# Substitutions in a minibinder against a Francisella BrnT family toxin

The target, a BrnT family toxin from Francisella: MLEFEWDNKKNKSNIEKHKLPFELAKYVFECGNFERYIDDKKQYNETRYIGFGELENILFCVSYTIRKNKIRIISFRRARQKELDKVRAKK

The starting design, a 91-residue minibinder: DKEDEEEVKTIIKIIFHMIKKADKMDDDDFEILRVLLRILRRLLKDMGVSDEEIIRILRKIAKIAEKVKNPNENKRKFRRLLKKIIRELRQ

Predicted starting complex, target first:
Amino acid sequence: MLEFEWDNKKNKSNIEKHKLPFELAKYVFECGNFERYIDDKKQYNETRYIGFGELENILFCVSYTIRKNKIRIISFRRARQKELDKVRAKK
Amino acid sequence: DKEDEEEVKTIIKIIFHMIKKADKMDDDDFEILRVLLRILRRLLKDMGVSDEEIIRILRKIAKIAEKVKNPNENKRKFRRLLKKIIRELRQ
């Protein structure tokens, strides 16, 4: 069972900007077409991920980290197909 | 059970927030609303709410959206969206 956590201030900001409460991010993780990518920018002390998943034929992305077996949600928004295509094409 | 009820309350709150700002909704906002409405429907079904009661809740949301002063185009989009989600329950 996936366990989630987040900063409540970031959740409220995400709702204001994107209309998406972090509580709903679990549906993206549970979809059968979830794709995870590592954001390995040099300034991170911990691995940062961006995950893509499709819900009801709409693409979403979740920015998150993993801390002590919990998924820490940083942002949750709708994604454009071009964003996913770009990440997939980066070789 | 109590977790599902809290999730429903959160989703309903966000839907009404979006409806109150209906004059400012763009196509992306309507796609998010569609996802929210479908998740709401799923949660209510999981809680054992009958299809008839779910339809009544969705129709109440539609009536509130009709009462909010907004452009006729957005009123038509709301009506079309709610009708589609209700139709899916009958299948």

The site on the toxin centered on a stretch of helix and loop from Ile15 to Tyr27. Here Leu20, Pro21 and Leu24 offered nonpolar surface among the charged Glu16, Lys19, Glu23 and Lys26. The site extended to Ile58, Phe60 and Arg78 on strands, and to Glu56 and Arg80 in loops.

All structures and binding outcomes described here were computed, not measured. Each mutant was made from, and compared with, the working design, meaning the best design up to that point.

## R38P and L43F

This pair of substitutions in binder helix 2 gave a predicted loss. Neither the starting design nor the mutant could be placed reliably on the toxin, so contacts offered no explanation. Proline tends to disrupt helices, but its effect was not isolated.

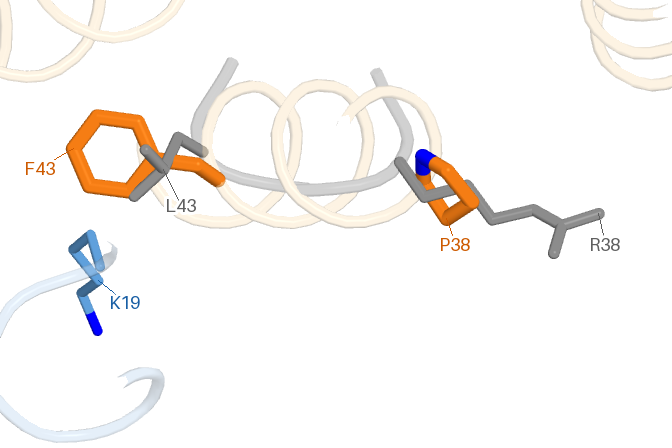
R38P and L43F near target Lys19, with the old binder overlaid on the new pose, old side chains in gray, new ones in orange and target residues in blue. Each close-up shows one of several predicted models, with close polar atoms joined by dashes; the description keeps to bonds found in a majority of the models.

## R34H and R38I

Replacing two helix 2 arginines with histidine and isoleucine left computed binding about level. The binder carried less positive charge, but its position remained uncertain, and the starting design was kept.

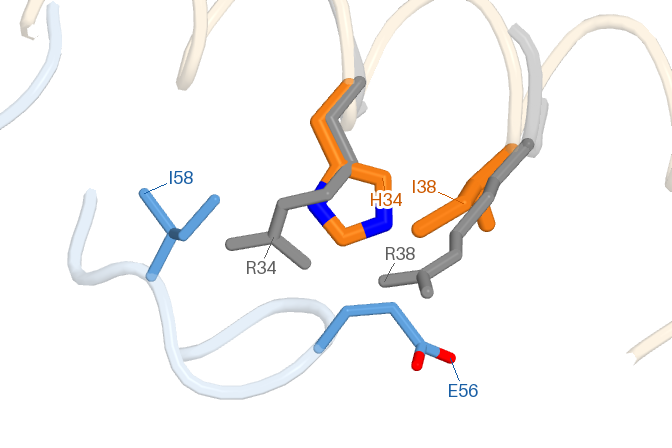
R34H and R38I with target Glu56 and Ile58.

## R38K

Lysine in place of the binder's Arg38 made little predicted difference. This conservative substitution preserved the charge, left the binding mode unresolved and was not adopted.

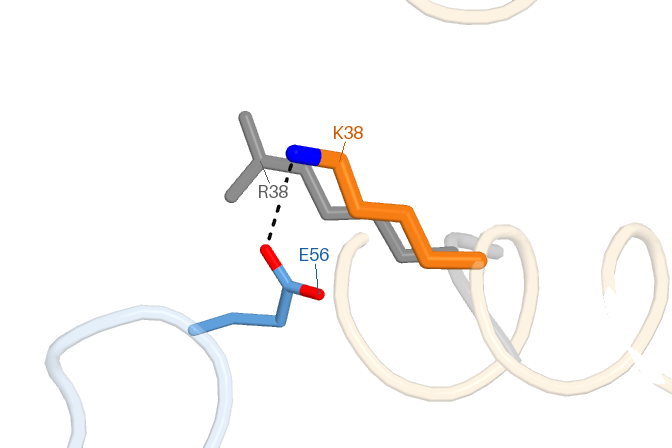
R38K beside target Glu56.

## I14M and M18G

Computed binding hardly moved when helix 1 received methionine at position 14 and glycine at 18. Making one side chain more flexible and removing the other produced no well-defined complex, and neither change was retained.

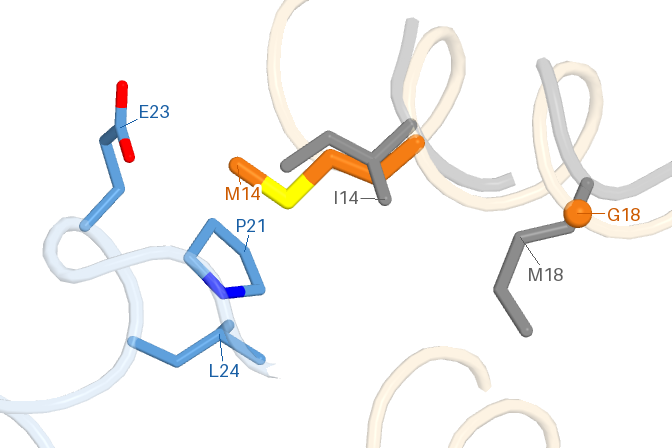
I14M and M18G with target Pro21, Glu23 and Leu24, the old binder superimposed on the new pose.

## M18Q and R42V

With glutamine in helix 1 and valine in helix 2, computed binding went down. There was still no dependable pose from which to trace the cause, and the starting sequence remained the working design.

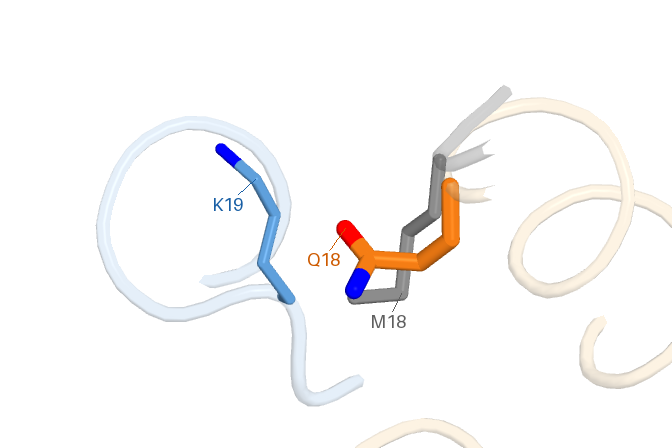
M18Q near target Lys19.

## I14T

Threonine in place of Ile14, in helix 1, brought a large predicted gain. The binder now took up a defined position, with Thr14 resting against target Lys19. Threonine is branched like isoleucine but is smaller and carries a hydroxyl, which plausibly suited a confined spot beside a charged residue. This mutant became the working design.

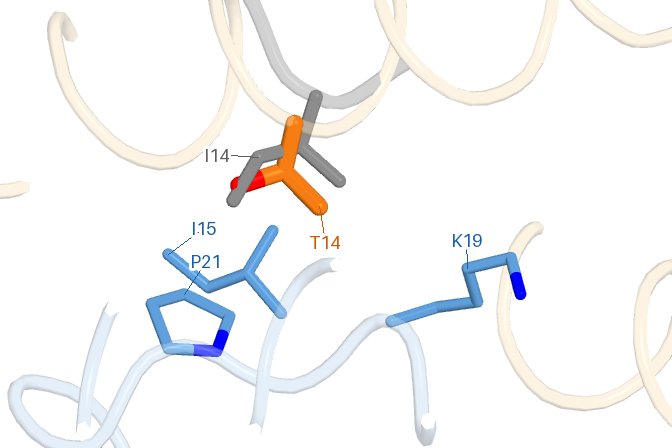
I14T among target Ile15, Lys19 and Pro21.

## E7I

Computed binding went up when Glu7 in helix 1 became isoleucine. The glutamate had formed a salt bridge with target Lys26 and a hydrogen bond to target Tyr27, whereas isoleucine only grazed these two and the toxin's Glu23 and Leu24. Elsewhere, binder Arg42 gained a salt bridge to target Glu56, and binder Glu31 lost its packing against target Ile58.

The local contacts did not readily explain the gain. Possibly the glutamate's bonds had not repaid the cost of stripping water from its charge. E7I was carried forward with I14T.

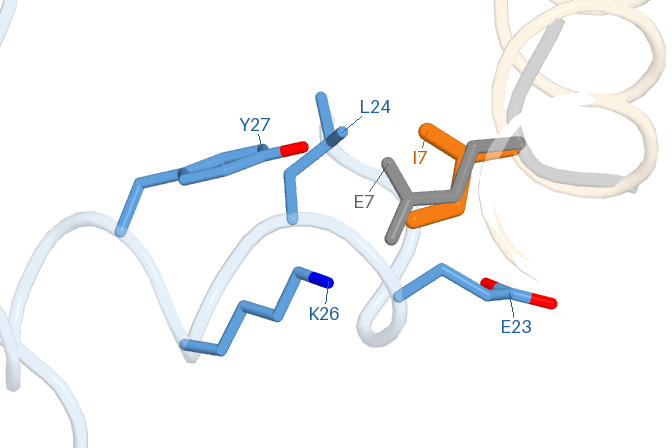
E7I with target Glu23, Leu24, Lys26 and Tyr27.

## T14F

Phenylalanine at binder position 14 caused a large predicted loss. Threonine had fitted against target Lys19, but the mutant could no longer be positioned with confidence. The ring was probably too bulky for this part of the interface.

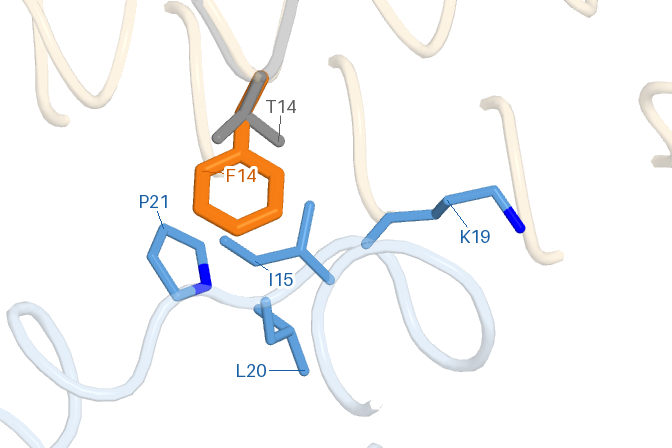
T14F overlaid on the earlier design's pose, with target Ile15, Lys19, Leu20 and Pro21.

## T10Y

Changing Thr10 in helix 1 to tyrosine sent computed binding sharply down. Tyrosine kept the contact with target Pro21 and reached target Glu23, while binder Thr14 picked up target Ile15. However, the salt bridge from binder Asp29 to target Lys19 disappeared. The larger side chain may have shifted the binder, adding local contact at the expense of the overall fit.

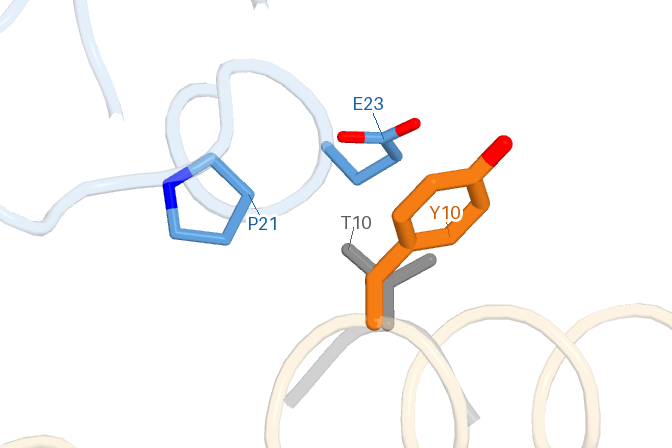
T10Y beside target Pro21 and Glu23.

## R34F

The R34F substitution in helix 2 was predicted to be roughly neutral and was not kept. Arginine had donated a hydrogen bond to the backbone of target Glu56, while phenylalanine found no lasting partner. That bond therefore appeared to contribute little.

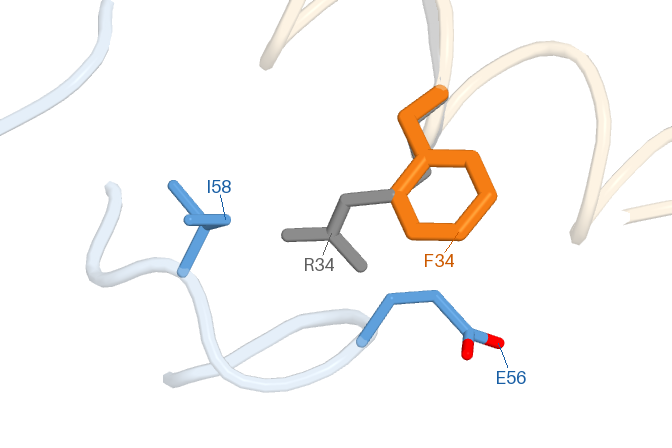
R34F with target Glu56 and Ile58.

## L43I

A predicted loss followed the exchange of Leu43, in helix 2, for its isomer isoleucine. Leucine had only brushed target Tyr27, and isoleucine lay more closely against it. Yet binder Asp29 and Arg42 lost their salt bridges to target Lys19 and Glu56, respectively. Branching nearer the backbone may have altered how the helix sat.

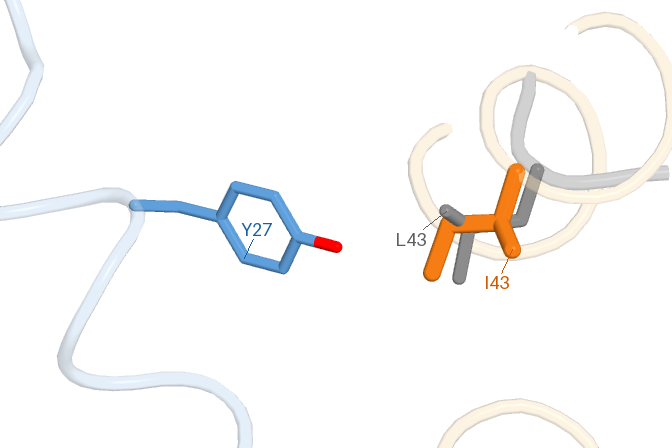
L43I beside target Tyr27.

## T14I

Restoring isoleucine at binder position 14, now alongside Ile7, lowered computed binding steeply. Isoleucine touched target Ile15 and Pro21 as well as Lys19, and binder Glu31 regained its packing against target Ile58. Against this, the salt bridges from binder Glu3 to target Lys26 and from binder Asp29 to target Lys19 were lost. As with phenylalanine, extra nonpolar bulk seemed to disturb the wider interface, and Thr14 stayed.

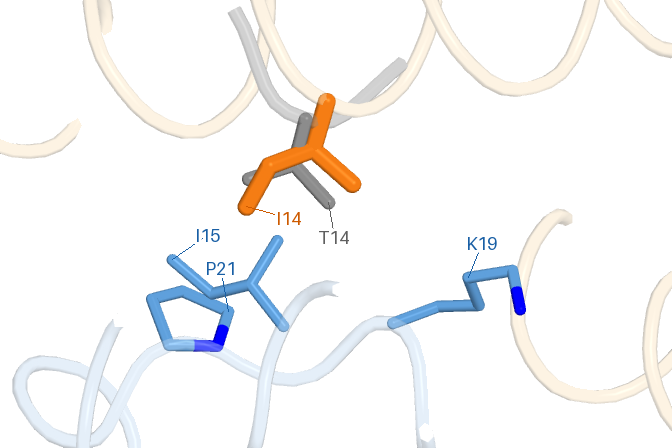
T14I among target Ile15, Lys19 and Pro21.

## E3A and M18Y

Together, these helix 1 substitutions produced a large predicted loss. Alanine gave up Glu3's salt bridge with target Lys26, while tyrosine lay against target Lys19 as methionine had. Binder Thr10 gained contact with target Glu23, but binder Asp29 parted from target Lys19 and binder Ile32 from target Phe60. The missing charge, the added ring or both could have been responsible.

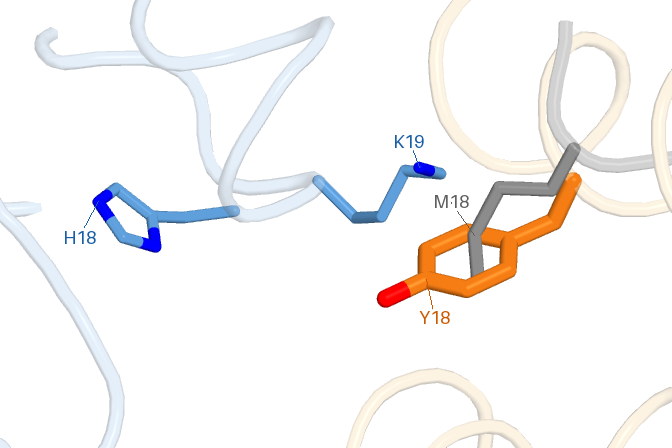
M18Y near target His18 and Lys19.

## D28E

Lengthening Asp28 in helix 2 to glutamate took computed binding down. Aspartate had paired with both Arg78 and Arg80 of the toxin, but glutamate held only Arg80. Since the charge was unchanged, the shorter side chain probably placed its carboxylate better. The working design still carried only I14T and E7I.

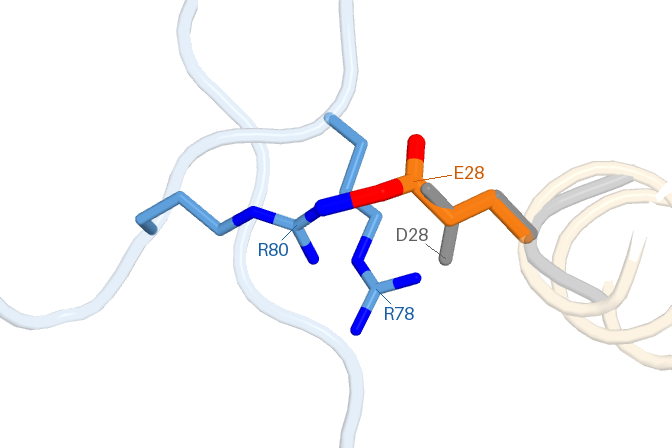
D28E with target Arg78 and Arg80.

## E6R and H17F

Arginine at position 6 and phenylalanine at 17, both in helix 1, yielded a predicted gain. Glu6 had made no persistent contact, and Arg6 lightly touched target Glu23. His17 had hydrogen-bonded to target Glu16, whereas Phe17 packed against both that residue and target Ile15. Binder Lys21 lost its salt bridge to the same glutamate.

The ring may have covered useful nonpolar surface, and the charge reversal may have eased repulsion from target Glu23. Neither was tested alone, and both entered the working design.

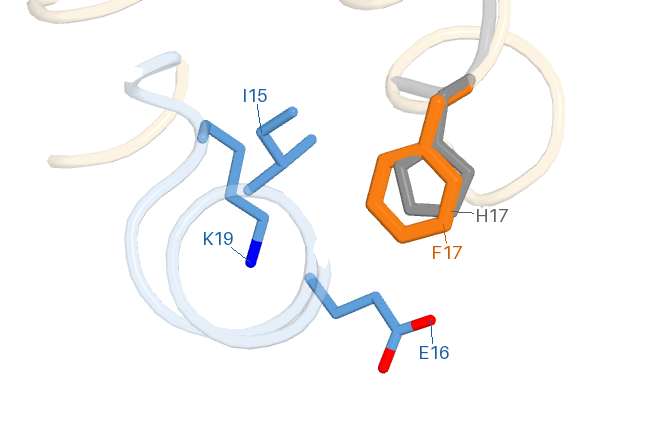
H17F with target Ile15, Glu16 and Lys19.

## I7Q and I32V

Computed binding fell heavily with glutamine at position 7 in helix 1 and valine at 32 in helix 2. Gln7 replaced isoleucine's light contacts with hydrogen bonds to target Lys26 and Tyr27. Val32 still met target Lys19 and Leu20 but no longer reached Phe60. Binder Phe17 and Arg42 gained packing against target Lys19 and Tyr27, respectively, while binder Ile39 lost target Leu24.

The new hydrogen bonds apparently did not make up for the lost hydrophobic packing, although the blame could not be assigned to either substitution alone. Both were discarded.

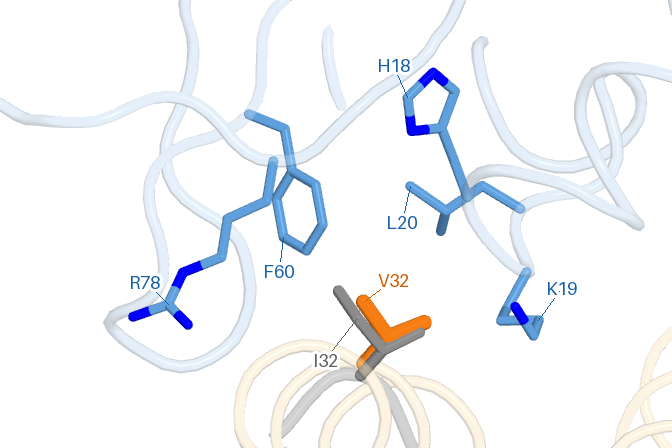
I32V with target His18, Lys19, Leu20, Phe60 and Arg78.

## E31D

Shortening Glu31 in helix 2 to aspartate left computed binding essentially unchanged. Glutamate had skimmed target Ile58 and Arg78, whereas aspartate packed against both and formed a salt bridge with the arginine. Meanwhile binder Phe17 lost contact with target Ile15, which may have offset any benefit. The substitution was not adopted.

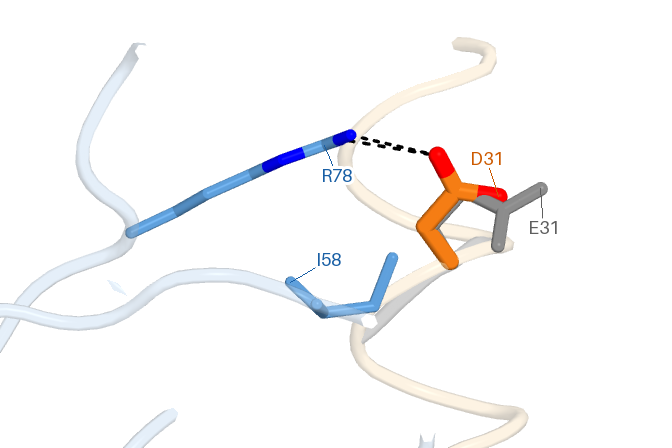
E31D beside target Ile58 and Arg78.

## The final design

The best design combined E6R, E7I, I14T and H17F. It had a confidently modelled interface and showed a large predicted gain over the start.

Its sequence: DKEDERIVKTIIKTIFFMIKKADKMDDDDFEILRVLLRILRRLLKDMGVSDEEIIRILRKIAKIAEKVKNPNENKRKFRRLLKKIIRELRQ

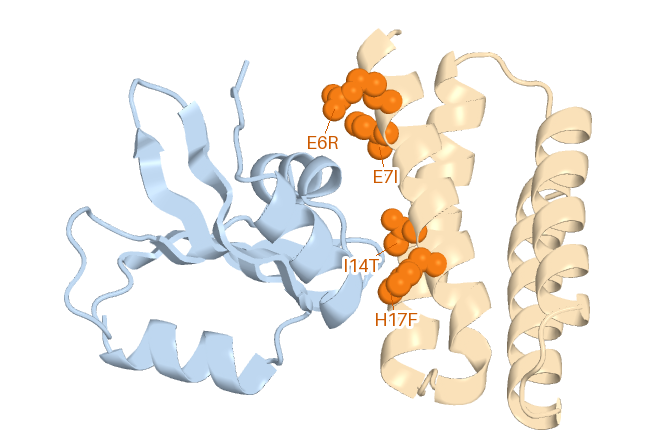
The whole final complex, with the target in pale blue, the binder in pale orange and side chains that differ from the start as orange spheres.

## What the target wanted from a binder

On binder helix 1, the predictions favored small, partly polar threonine at position 14, against target Lys19 and Pro21, and preferred threonine to tyrosine at 10. Isoleucine was favored over glutamate at 7, and phenylalanine at 17 was favored together with arginine at 6. Binder Ile11 and Met18 supplied further packing against target Leu24 and Lys19, respectively.

On helix 2, the favored design laid aliphatic Ile32, Val35 and Ile39 across the toxin's Leu20, Leu24, Tyr27, Ile58 and Phe60. Complementary charges surrounded this packing: binder Glu3 met target Lys26, binder Asp28 met target Arg78 and Arg80, binder Asp29 met target Lys19, and binder Arg38 and Arg42 met target Glu56. Binder positions 31 and 34 tolerated the changes tried.

The predictions argued against bulky side chains at binder positions 10 and 14, a longer acid at 28 and isoleucine at 43. Several losing mutants added local packing while giving up the Asp29 salt bridge, which suggested that a new contact was worth having only if the binder as a whole stayed well seated.